# Fitting a minibinder to a bacterial MaoC-like protein

The surface covered by this binder, on a bacterial MaoC-like domain-containing protein, is made mostly of loops. Two stretches each present a proline beside an aromatic residue, with lysines nearby.

The target sequence: MEERKKQNPYRTVFNNIDELESYVGKELGITDWQEMNQERINAFANVTEDLQWIHIDEERSKKESPYKNTIAHGFLMLSMSSKTMFDCYEIKNLSMAINYGLDKVRFPNATLSGSRFRGRVSLMEFLKIPKGAKYKLRVIIELEGEEKPACLADCLALAYK

The starting design, a helical minibinder of 66 residues: VEELVNAVRNYIKELLRQHPDNEEAQKVGTEDLAKLEAADFKTEAQVMKFFKSLLDKVDDLGLLSY

Predicted starting complex, target first:
Amino acid sequence: MEERKKQNPYRTVFNNIDELESYVGKELGITDWQEMNQERINAFANVTEDLQWIHIDEERSKKESPYKNTIAHGFLMLSMSSKTMFDCYEIKNLSMAINYGLDKVRFPNATLSGSRFRGRVSLMEFLKIPKGAKYKLRVIIELEGEEKPACLADCLALAYK
Amino acid sequence: VEELVNAVRNYIKELLRQHPDNEEAQKVGTEDLAKLEAADFKTEAQVMKFFKSLLDKVDDLGLLSY
Repeated sequence: MEERKKQNPYRTVFNNIDELESYVGKELGITDWQEMNQERINAFANVTEDLQWIHIDEERSKKESPYKNTIAHGFLMLSMSSKTMFDCYEIKNLSMAINYGLDKVRFPNATLSGSRFRGRVSLMEFLKIPKGAKYKLRVIIELEGEEKPACLADCLALAYK
Repeated sequence: VEELVNAVRNYIKELLRQHPDNEEAQKVGTEDLAKLEAADFKTEAQVMKFFKSLLDKVDDLGLLSY
């Protein structure tokens, strides 16, 4: 039987990077639900210059989109991973921490304008290095009422004591 | 129903247009377009089930983007 997923928001605080090692395979935190509204989607579209009608043209989307609504950019949902990590865990007593890349990124489901999402962070890998560690976090951007998430991203981090 | 079928058709056509040199994408797109045209959909729920199945195949190819 699979372990039940936690549903309530929480955050894990580590006193140092070494404490993280015992959490490989474990969840670190969950954010509260928040709304992805049209105003937010439009702002991202303008900043990135990705102005495709599926994101910003509400009337056309009602008629012509298979989603019958505008949808958020996949990269907008990926970009929420940064705040999600801040909200889900903290590692104290570091001299430096770097998010240096991504491995796997997938966008299994569209995020309709006006829907609610939340973040969930798990520790996938941990590798000791001189004076610190490299680790991999799986960030899941969940959609309220949906089985498939808006985004799955494996984020690569480097931290030094 | 017909409006939703048209929207899914246009999605498939765009998938084919965006990936002209991807043999697997061409296969998935052309097969599902044929299935879409042959199907006798009675409800929008049936069309959405078809669309979600198509999206699973596109995701397996690493081509889902929004």

Initially, binder residues L4, A7 and F51 gather around target P66, while binder D56 pairs with target K148. The binder's tail rests L64 on target P108 and sets Y66 among target residues that include Y67 and F107.

Every structure and binding effect here is computed rather than measured. Each round mutates the baseline, the best design so far, and mutations always refer to the binder.

## Round 1: What do E3Q, A7Y, D56Y and Y66F do together?

In the binder, E3 has no stable partner, A7 touches target P66, and D56 pairs with target K148. Y66 lies against target Y67, I71, F107, N109 and A110.

Prediction: The combination is expected to hurt. No reliable binding arrangement emerges, and the blame cannot be assigned to any one mutation.

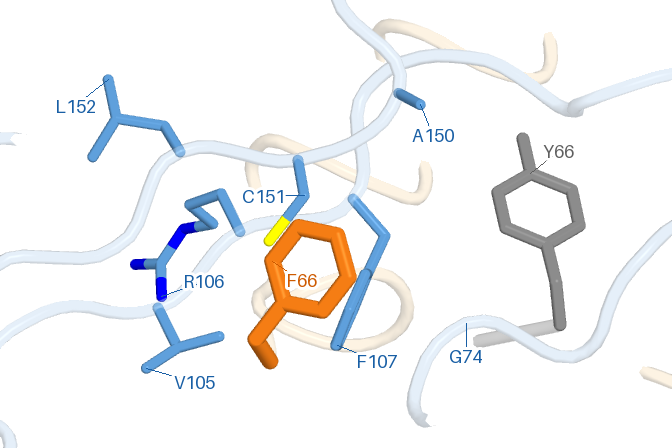
Y66F overlaid on the baseline pose, with the old side chain gray, the new one orange, and target residues including G74, R106 and F107 blue. Here and below, any dashes link polar atoms that lie close in one sampled model; the text goes by what most predictions agree on, which may be fewer bonds.

## Round 2: How does L4M fare?

Binder L4 rests against target P66 and K68.

Prediction: Predicted binding is essentially unchanged, so leucine stays. Methionine only grazes target P66, suggesting that close packing here contributes little.

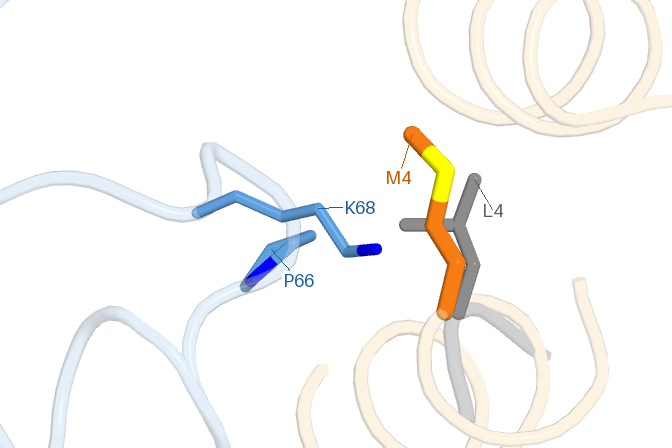
L4M beside target P66 and K68.

## Round 3: What happens with E3D and L64M?

Binder E3 makes no lasting contact, while L64 sits on target P108.

Prediction: The pair is predicted to be deleterious and is dropped. The binder's placement becomes uncertain. Flexible methionine may cover the proline less well, or aspartate may weaken the first helix.

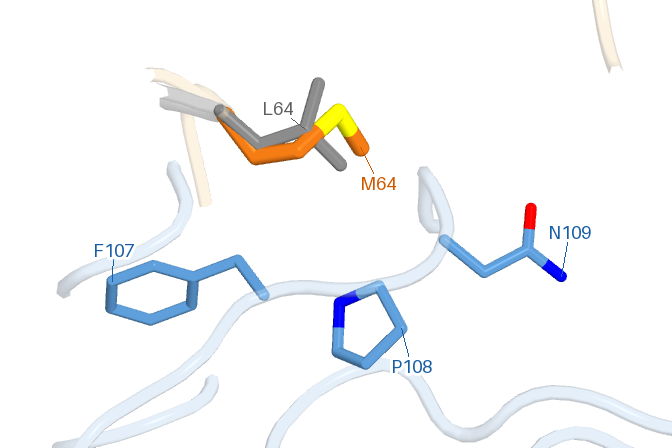
L64M overlaid on the baseline pose, near target F107, P108 and N109.

## Round 4: Does L54F make a difference?

Binder L54, in the third helix, has no consistent contact with the target.

Prediction: L54F is expected to help, and it joins the baseline. Phenylalanine finds no target partner either, but binder Y11 now meets target P66, and binder Y66 hydrogen-bonds to target Y67. The larger side chain may adjust how the binder's helices sit together.

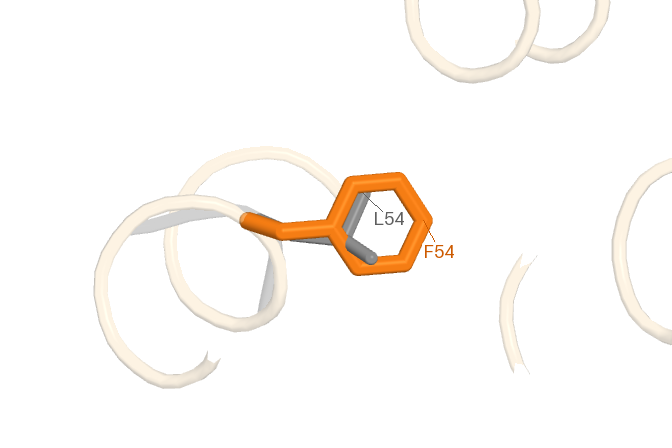
L54F, with no target residue close enough to draw.

## Round 5: What does Y66F do alone?

Besides its ring contacts, binder Y66 hydrogen-bonds to target Y67 and to the backbone of target A110 and G74. The mutation removes its hydroxyl.

Prediction: The swap is predicted to be neutral and is not adopted. The bonds to Y67 and A110 disappear, while the ring contacts and the backbone bond to G74 survive. The hydroxyl seems dispensable.

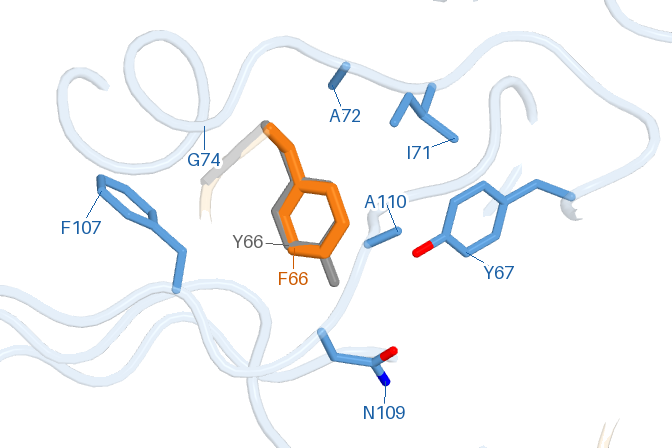
Y66F among target Y67, I71, G74, F107, N109 and A110.

## Round 6: What is the effect of Y11W?

Binder Y11, in the first helix, leans on target P66.

Prediction: Predicted binding is greatly improved, and W11 is carried forward. Tryptophan keeps the proline contact and also reaches target I54 and Y67. Its double ring probably buries nonpolar surface that tyrosine leaves uncovered.

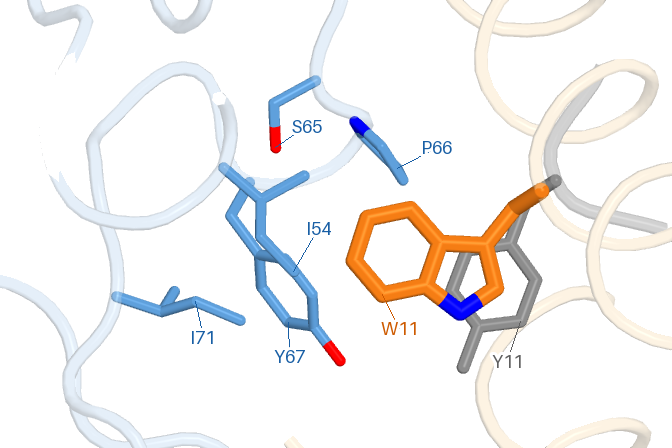
Y11W with target I54, S65, P66, Y67 and I71.

## Round 7: How do L55F and D59A fare?

Binder L55 brushes target Y67, and D59 lightly touches target R106, F107 and P108.

Prediction: Together they are predicted to be very harmful, leaving the baseline as it is. The variant has no dependable bound position. Crowding by phenylalanine or lost attraction to target R106 could contribute, but the light contacts do not settle it.

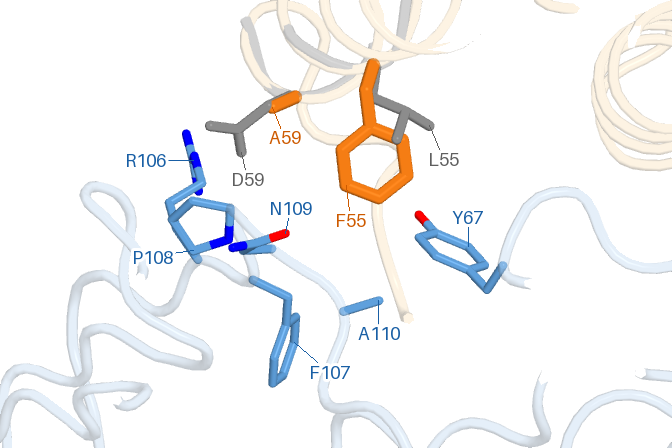
L55F and D59A overlaid on the baseline pose, near target Y67, R106, F107 and P108.

## Round 8: What comes of W11Y, E44D, D56Q and Y66H?

Binder W11 covers target I54, P66 and Y67. E44 and D56 form salt bridges with target K68 and K148, respectively, and Y66 contacts the target patch around I71 and F107.

Prediction: This set is expected to hurt badly and is discarded. The binder cannot be placed reliably. Undoing round 6 probably costs something, though a shorter acid, a lost charge and a more polar terminal ring may all matter.

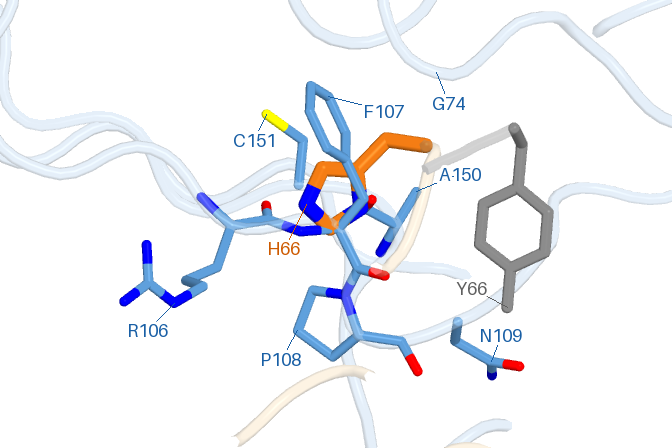
Y66H overlaid on the baseline pose, near target G74, F107 and N109.

## Round 9: What does F51W change?

Binder F51 lies against target P66 and Y67.

Prediction: Predicted binding is reduced, so phenylalanine stays. Tryptophan keeps both contacts and hydrogen-bonds to Y67, while binder A7 and W11 reach target E64 and S65, respectively. However, binder Y66 loses its hydrogen bond to Y67. The bulkier ring may shift the fit in a way the added contacts cannot repay.

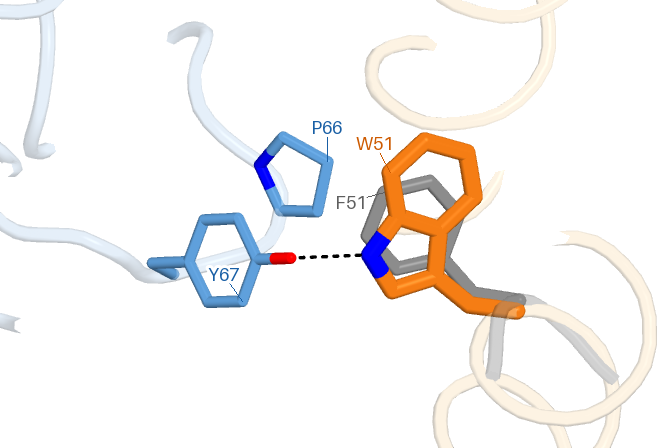
F51W beside target P66 and Y67.

## Round 10: What about F51R?

Arginine replaces the same binder ring against target P66 and Y67.

Prediction: F51R is predicted to be strongly deleterious and is left behind. No convincing complex forms in the model, plausibly because burying a charge against two rings is costly without an acidic partner.

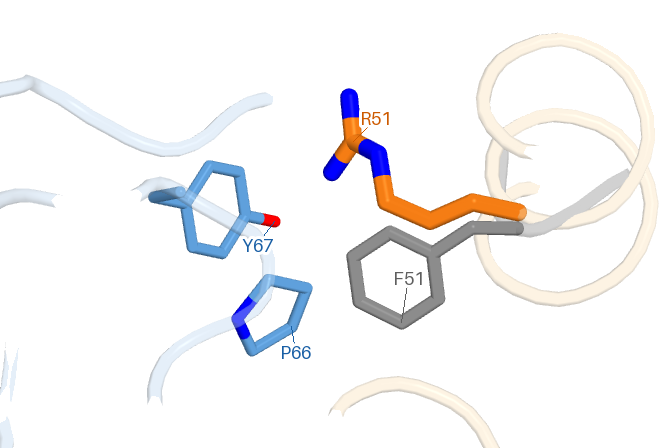
F51R overlaid on the baseline pose, beside target P66 and Y67.

## Round 11: What do K52R and Y66F do together?

Binder K52 has no regular target partner. Y66 occupies its patch around target I71 and F107 and hydrogen-bonds to target Y67.

Prediction: The pair is predicted to be beneficial, and both enter the baseline. R52 hydrogen-bonds to target N109 and the backbone of target P108, while F66 keeps the ring contacts but loses the bond to Y67. Since Y66F looks neutral on an earlier baseline, arginine's branched set of hydrogen-bond donors is the likelier cause, though K52R is not tested alone.

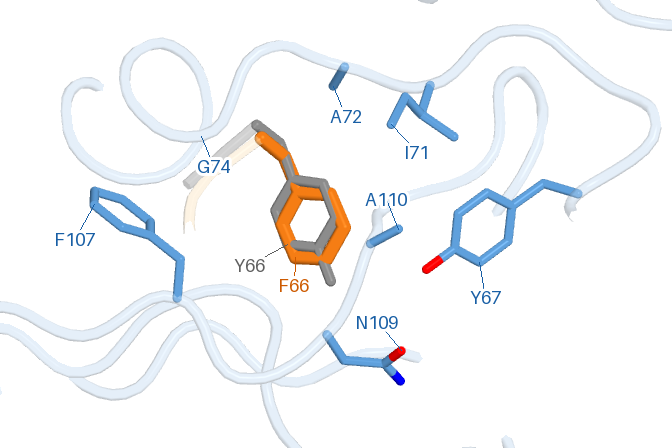
Y66F surrounded by target Y67, I71, F107, N109 and A110.

## Round 12: How do L55Y and F66V fare?

Binder L55 skims target Y67, while F66 contacts target Y67, I71, F107, N109 and A110.

Prediction: Predicted binding is sharply reduced, and neither is kept. Y55 meets target P108 and N109 and hydrogen-bonds to the backbone of F107 and A110. V66 retains the bond to target G74 but trades all the ring's contacts for target I54.

Elsewhere, binder V8 and L64 lose their contacts with the target prolines, and binder R52 approaches the like charge of target K148. These disruptions apparently outweigh the new bonds.

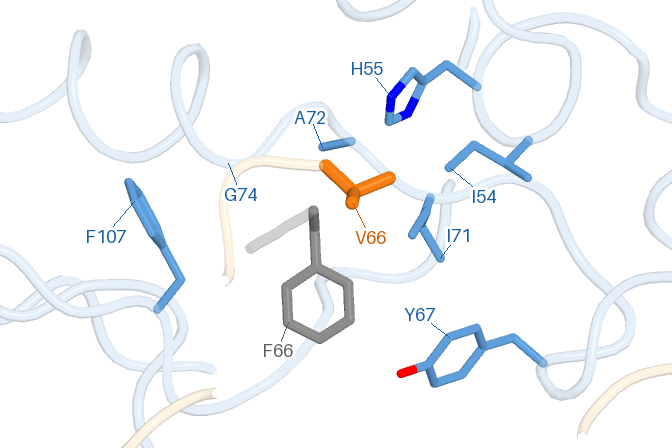
F66V with target I54, Y67, I71, G74 and F107.

## Round 13: Does E14D make a difference?

Binder E14, in the first helix, has no persistent target contact.

Prediction: The mutation is predicted to be harmless, but the baseline stands. Aspartate keeps the charge and likewise has no partner, which probably explains the result.

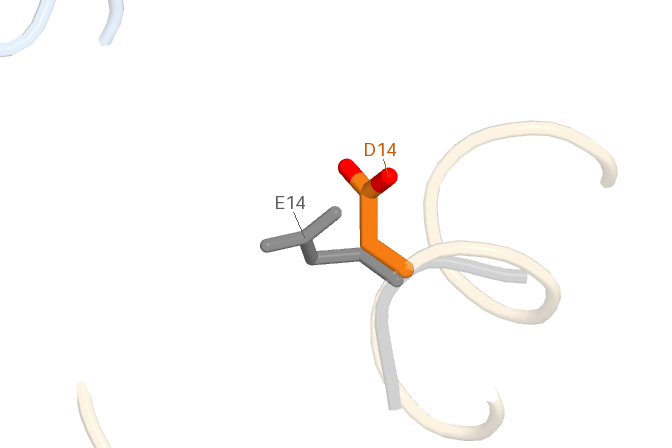
E14D, with no target residue near enough to show.

## Round 14: What is the effect of E23P?

Binder E23 sits in the second helix without steadily touching the target.

Prediction: Predicted binding is about unchanged, and E23 stays. Proline gains no contact. It often disrupts helices, but may be tolerated this near the start of one.

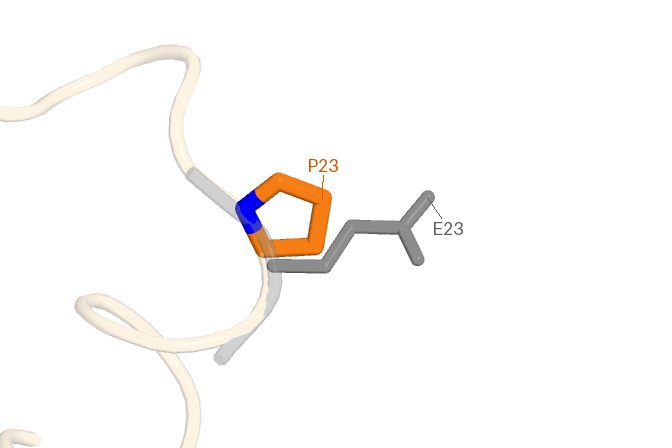
E23P, with no target residue in drawing range.

## Round 15: What does E3Q do alone?

Binder E3, which lacks a stable target partner, exchanges its acid for an amide.

Prediction: E3Q is predicted to be neutral and is not retained. Glutamine hydrogen-bonds to the backbone of target K63, but a peripheral bond may do little more than replace one with water.

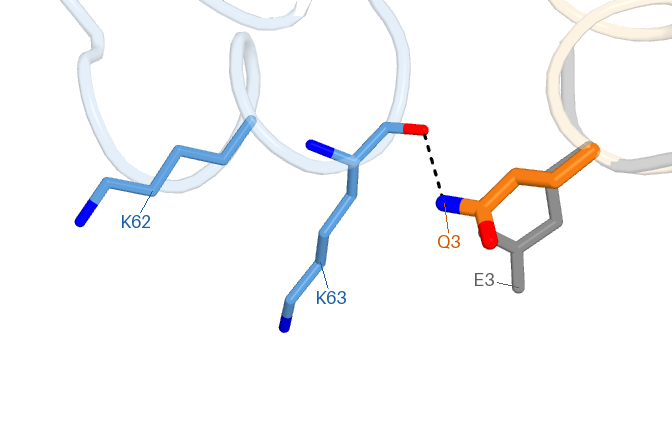
E3Q near target K62 and K63.

## Round 16: What happens with D56Y?

Binder D56 forms a salt bridge with target K148.

Prediction: D56Y is expected to hurt severely, so aspartate remains. The binder adopts a different pose, with Y56 pressed against target Y100 and hydrogen-bonded to it. The charge pair may help hold the original orientation, or tyrosine may simply not fit there.

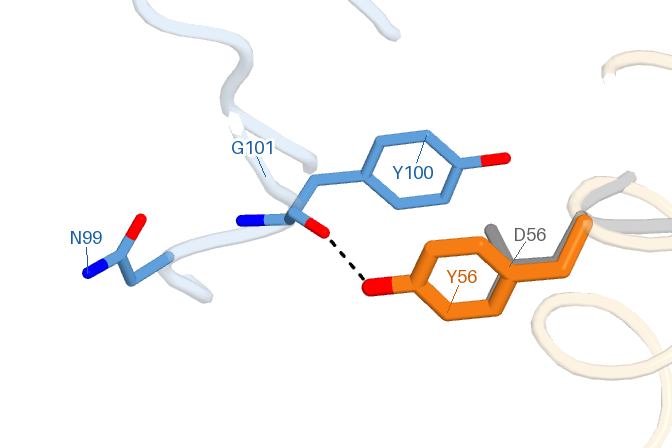
D56Y with the old binder overlaid on the new pose, near target N99, Y100 and G101.

## Round 17: What comes of E44N and F51M?

Binder E44 pairs with target K68, and F51 rests on target P66 and Y67.

Prediction: The combination is predicted to be highly deleterious and is set aside. Its bound position is unclear. Removing both a charge and an aromatic ring plausibly loosens the hold on this target loop, though their shares are unknown.

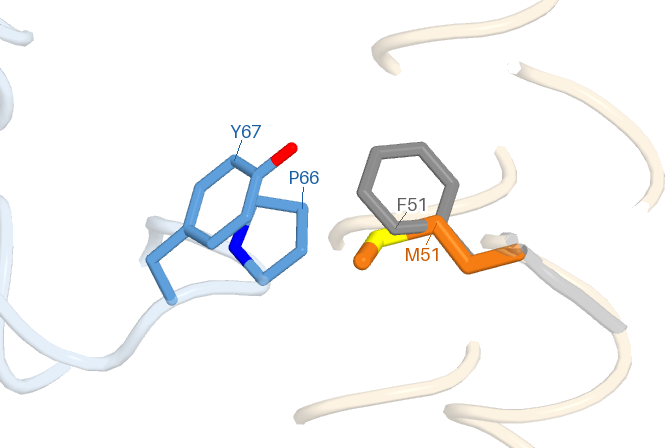
F51M overlaid on the baseline pose, beside target P66 and Y67.

## Round 18: How do W11V and F66T fare?

Binder W11 spans target I54, P66 and Y67, while F66 covers the patch around target I71 and F107.

Prediction: Predicted binding is greatly reduced, and both rings stay. No trustworthy pose emerges. Short, branched side chains probably cannot reach the surfaces that the aromatics cover.

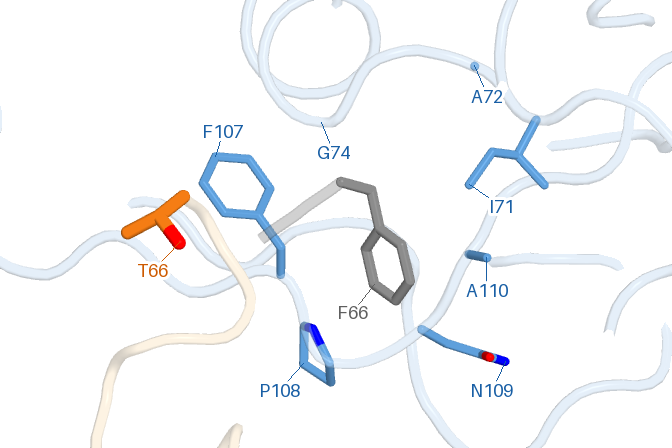
F66T overlaid on the baseline pose, near target I71, G74, F107 and N109.

## Round 19: What do L15F, D21T, K35A and V58A do together?

None of the original binder residues consistently contacts the target. D21 lies in a loop, and the others are spread across the three helices.

Prediction: The set is predicted to be helpful and becomes the baseline. The replacements also lack steady target partners, so contacts do not explain the gain. An effect on the binder's own fold is possible, with no single mutation earning the credit.

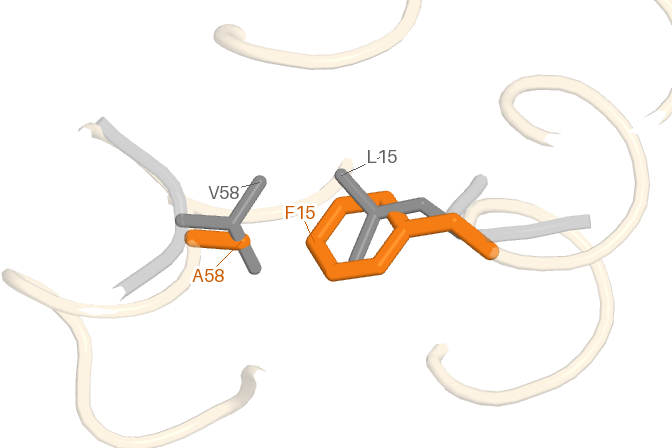
L15F and V58A, with no target residue close enough to draw.

## The resulting design

The round 19 design is the best overall, with predicted binding greatly improved over the start. It carries Y11W, L15F, D21T, K35A, K52R, L54F, V58A and Y66F.

Its sequence: VEELVNAVRNWIKEFLRQHPTNEEAQKVGTEDLAALEAADFKTEAQVMKFFRSFLDKADDLGLLSF

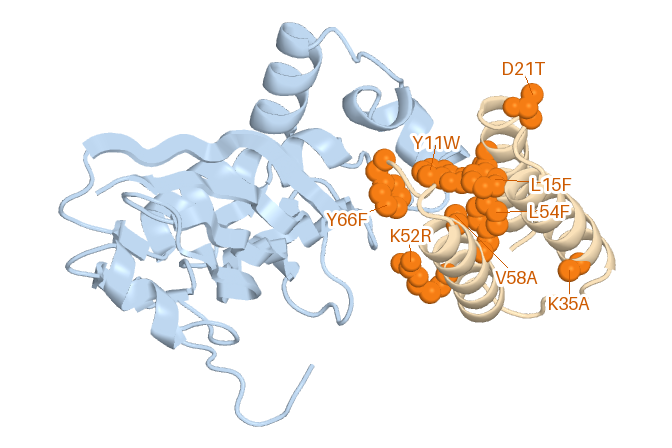
The whole final complex, with the target pale blue, the binder pale orange, and side chains that differ from the start as orange spheres.

## What this target wants from a binder

The predictions favor three aromatic binder residues around target Y67. Tryptophan at position 11 also covers target I54 and P66. Phenylalanine at 51 suits target P66 and Y67 better than tryptophan or arginine does. Phenylalanine or tyrosine at 66 fills the patch around target I71 and F107, with its backbone bonded to target G74.

Around these rings, the favored designs keep binder E44 and D56 opposite target K68 and K148, binder R52 bonded to target P108 and N109, and binder L64 against P108. Positions away from the interface deserve attention too, as L54F shows.

The predictions argue against trading D56 for tyrosine. More tentatively, because these mutations come in combinations, they also discourage small side chains at binder positions 11 and 66, aromatics at 55, and changes to E44. They favor preserving the ring packing and salt bridges over adding hydrogen bonds at their expense.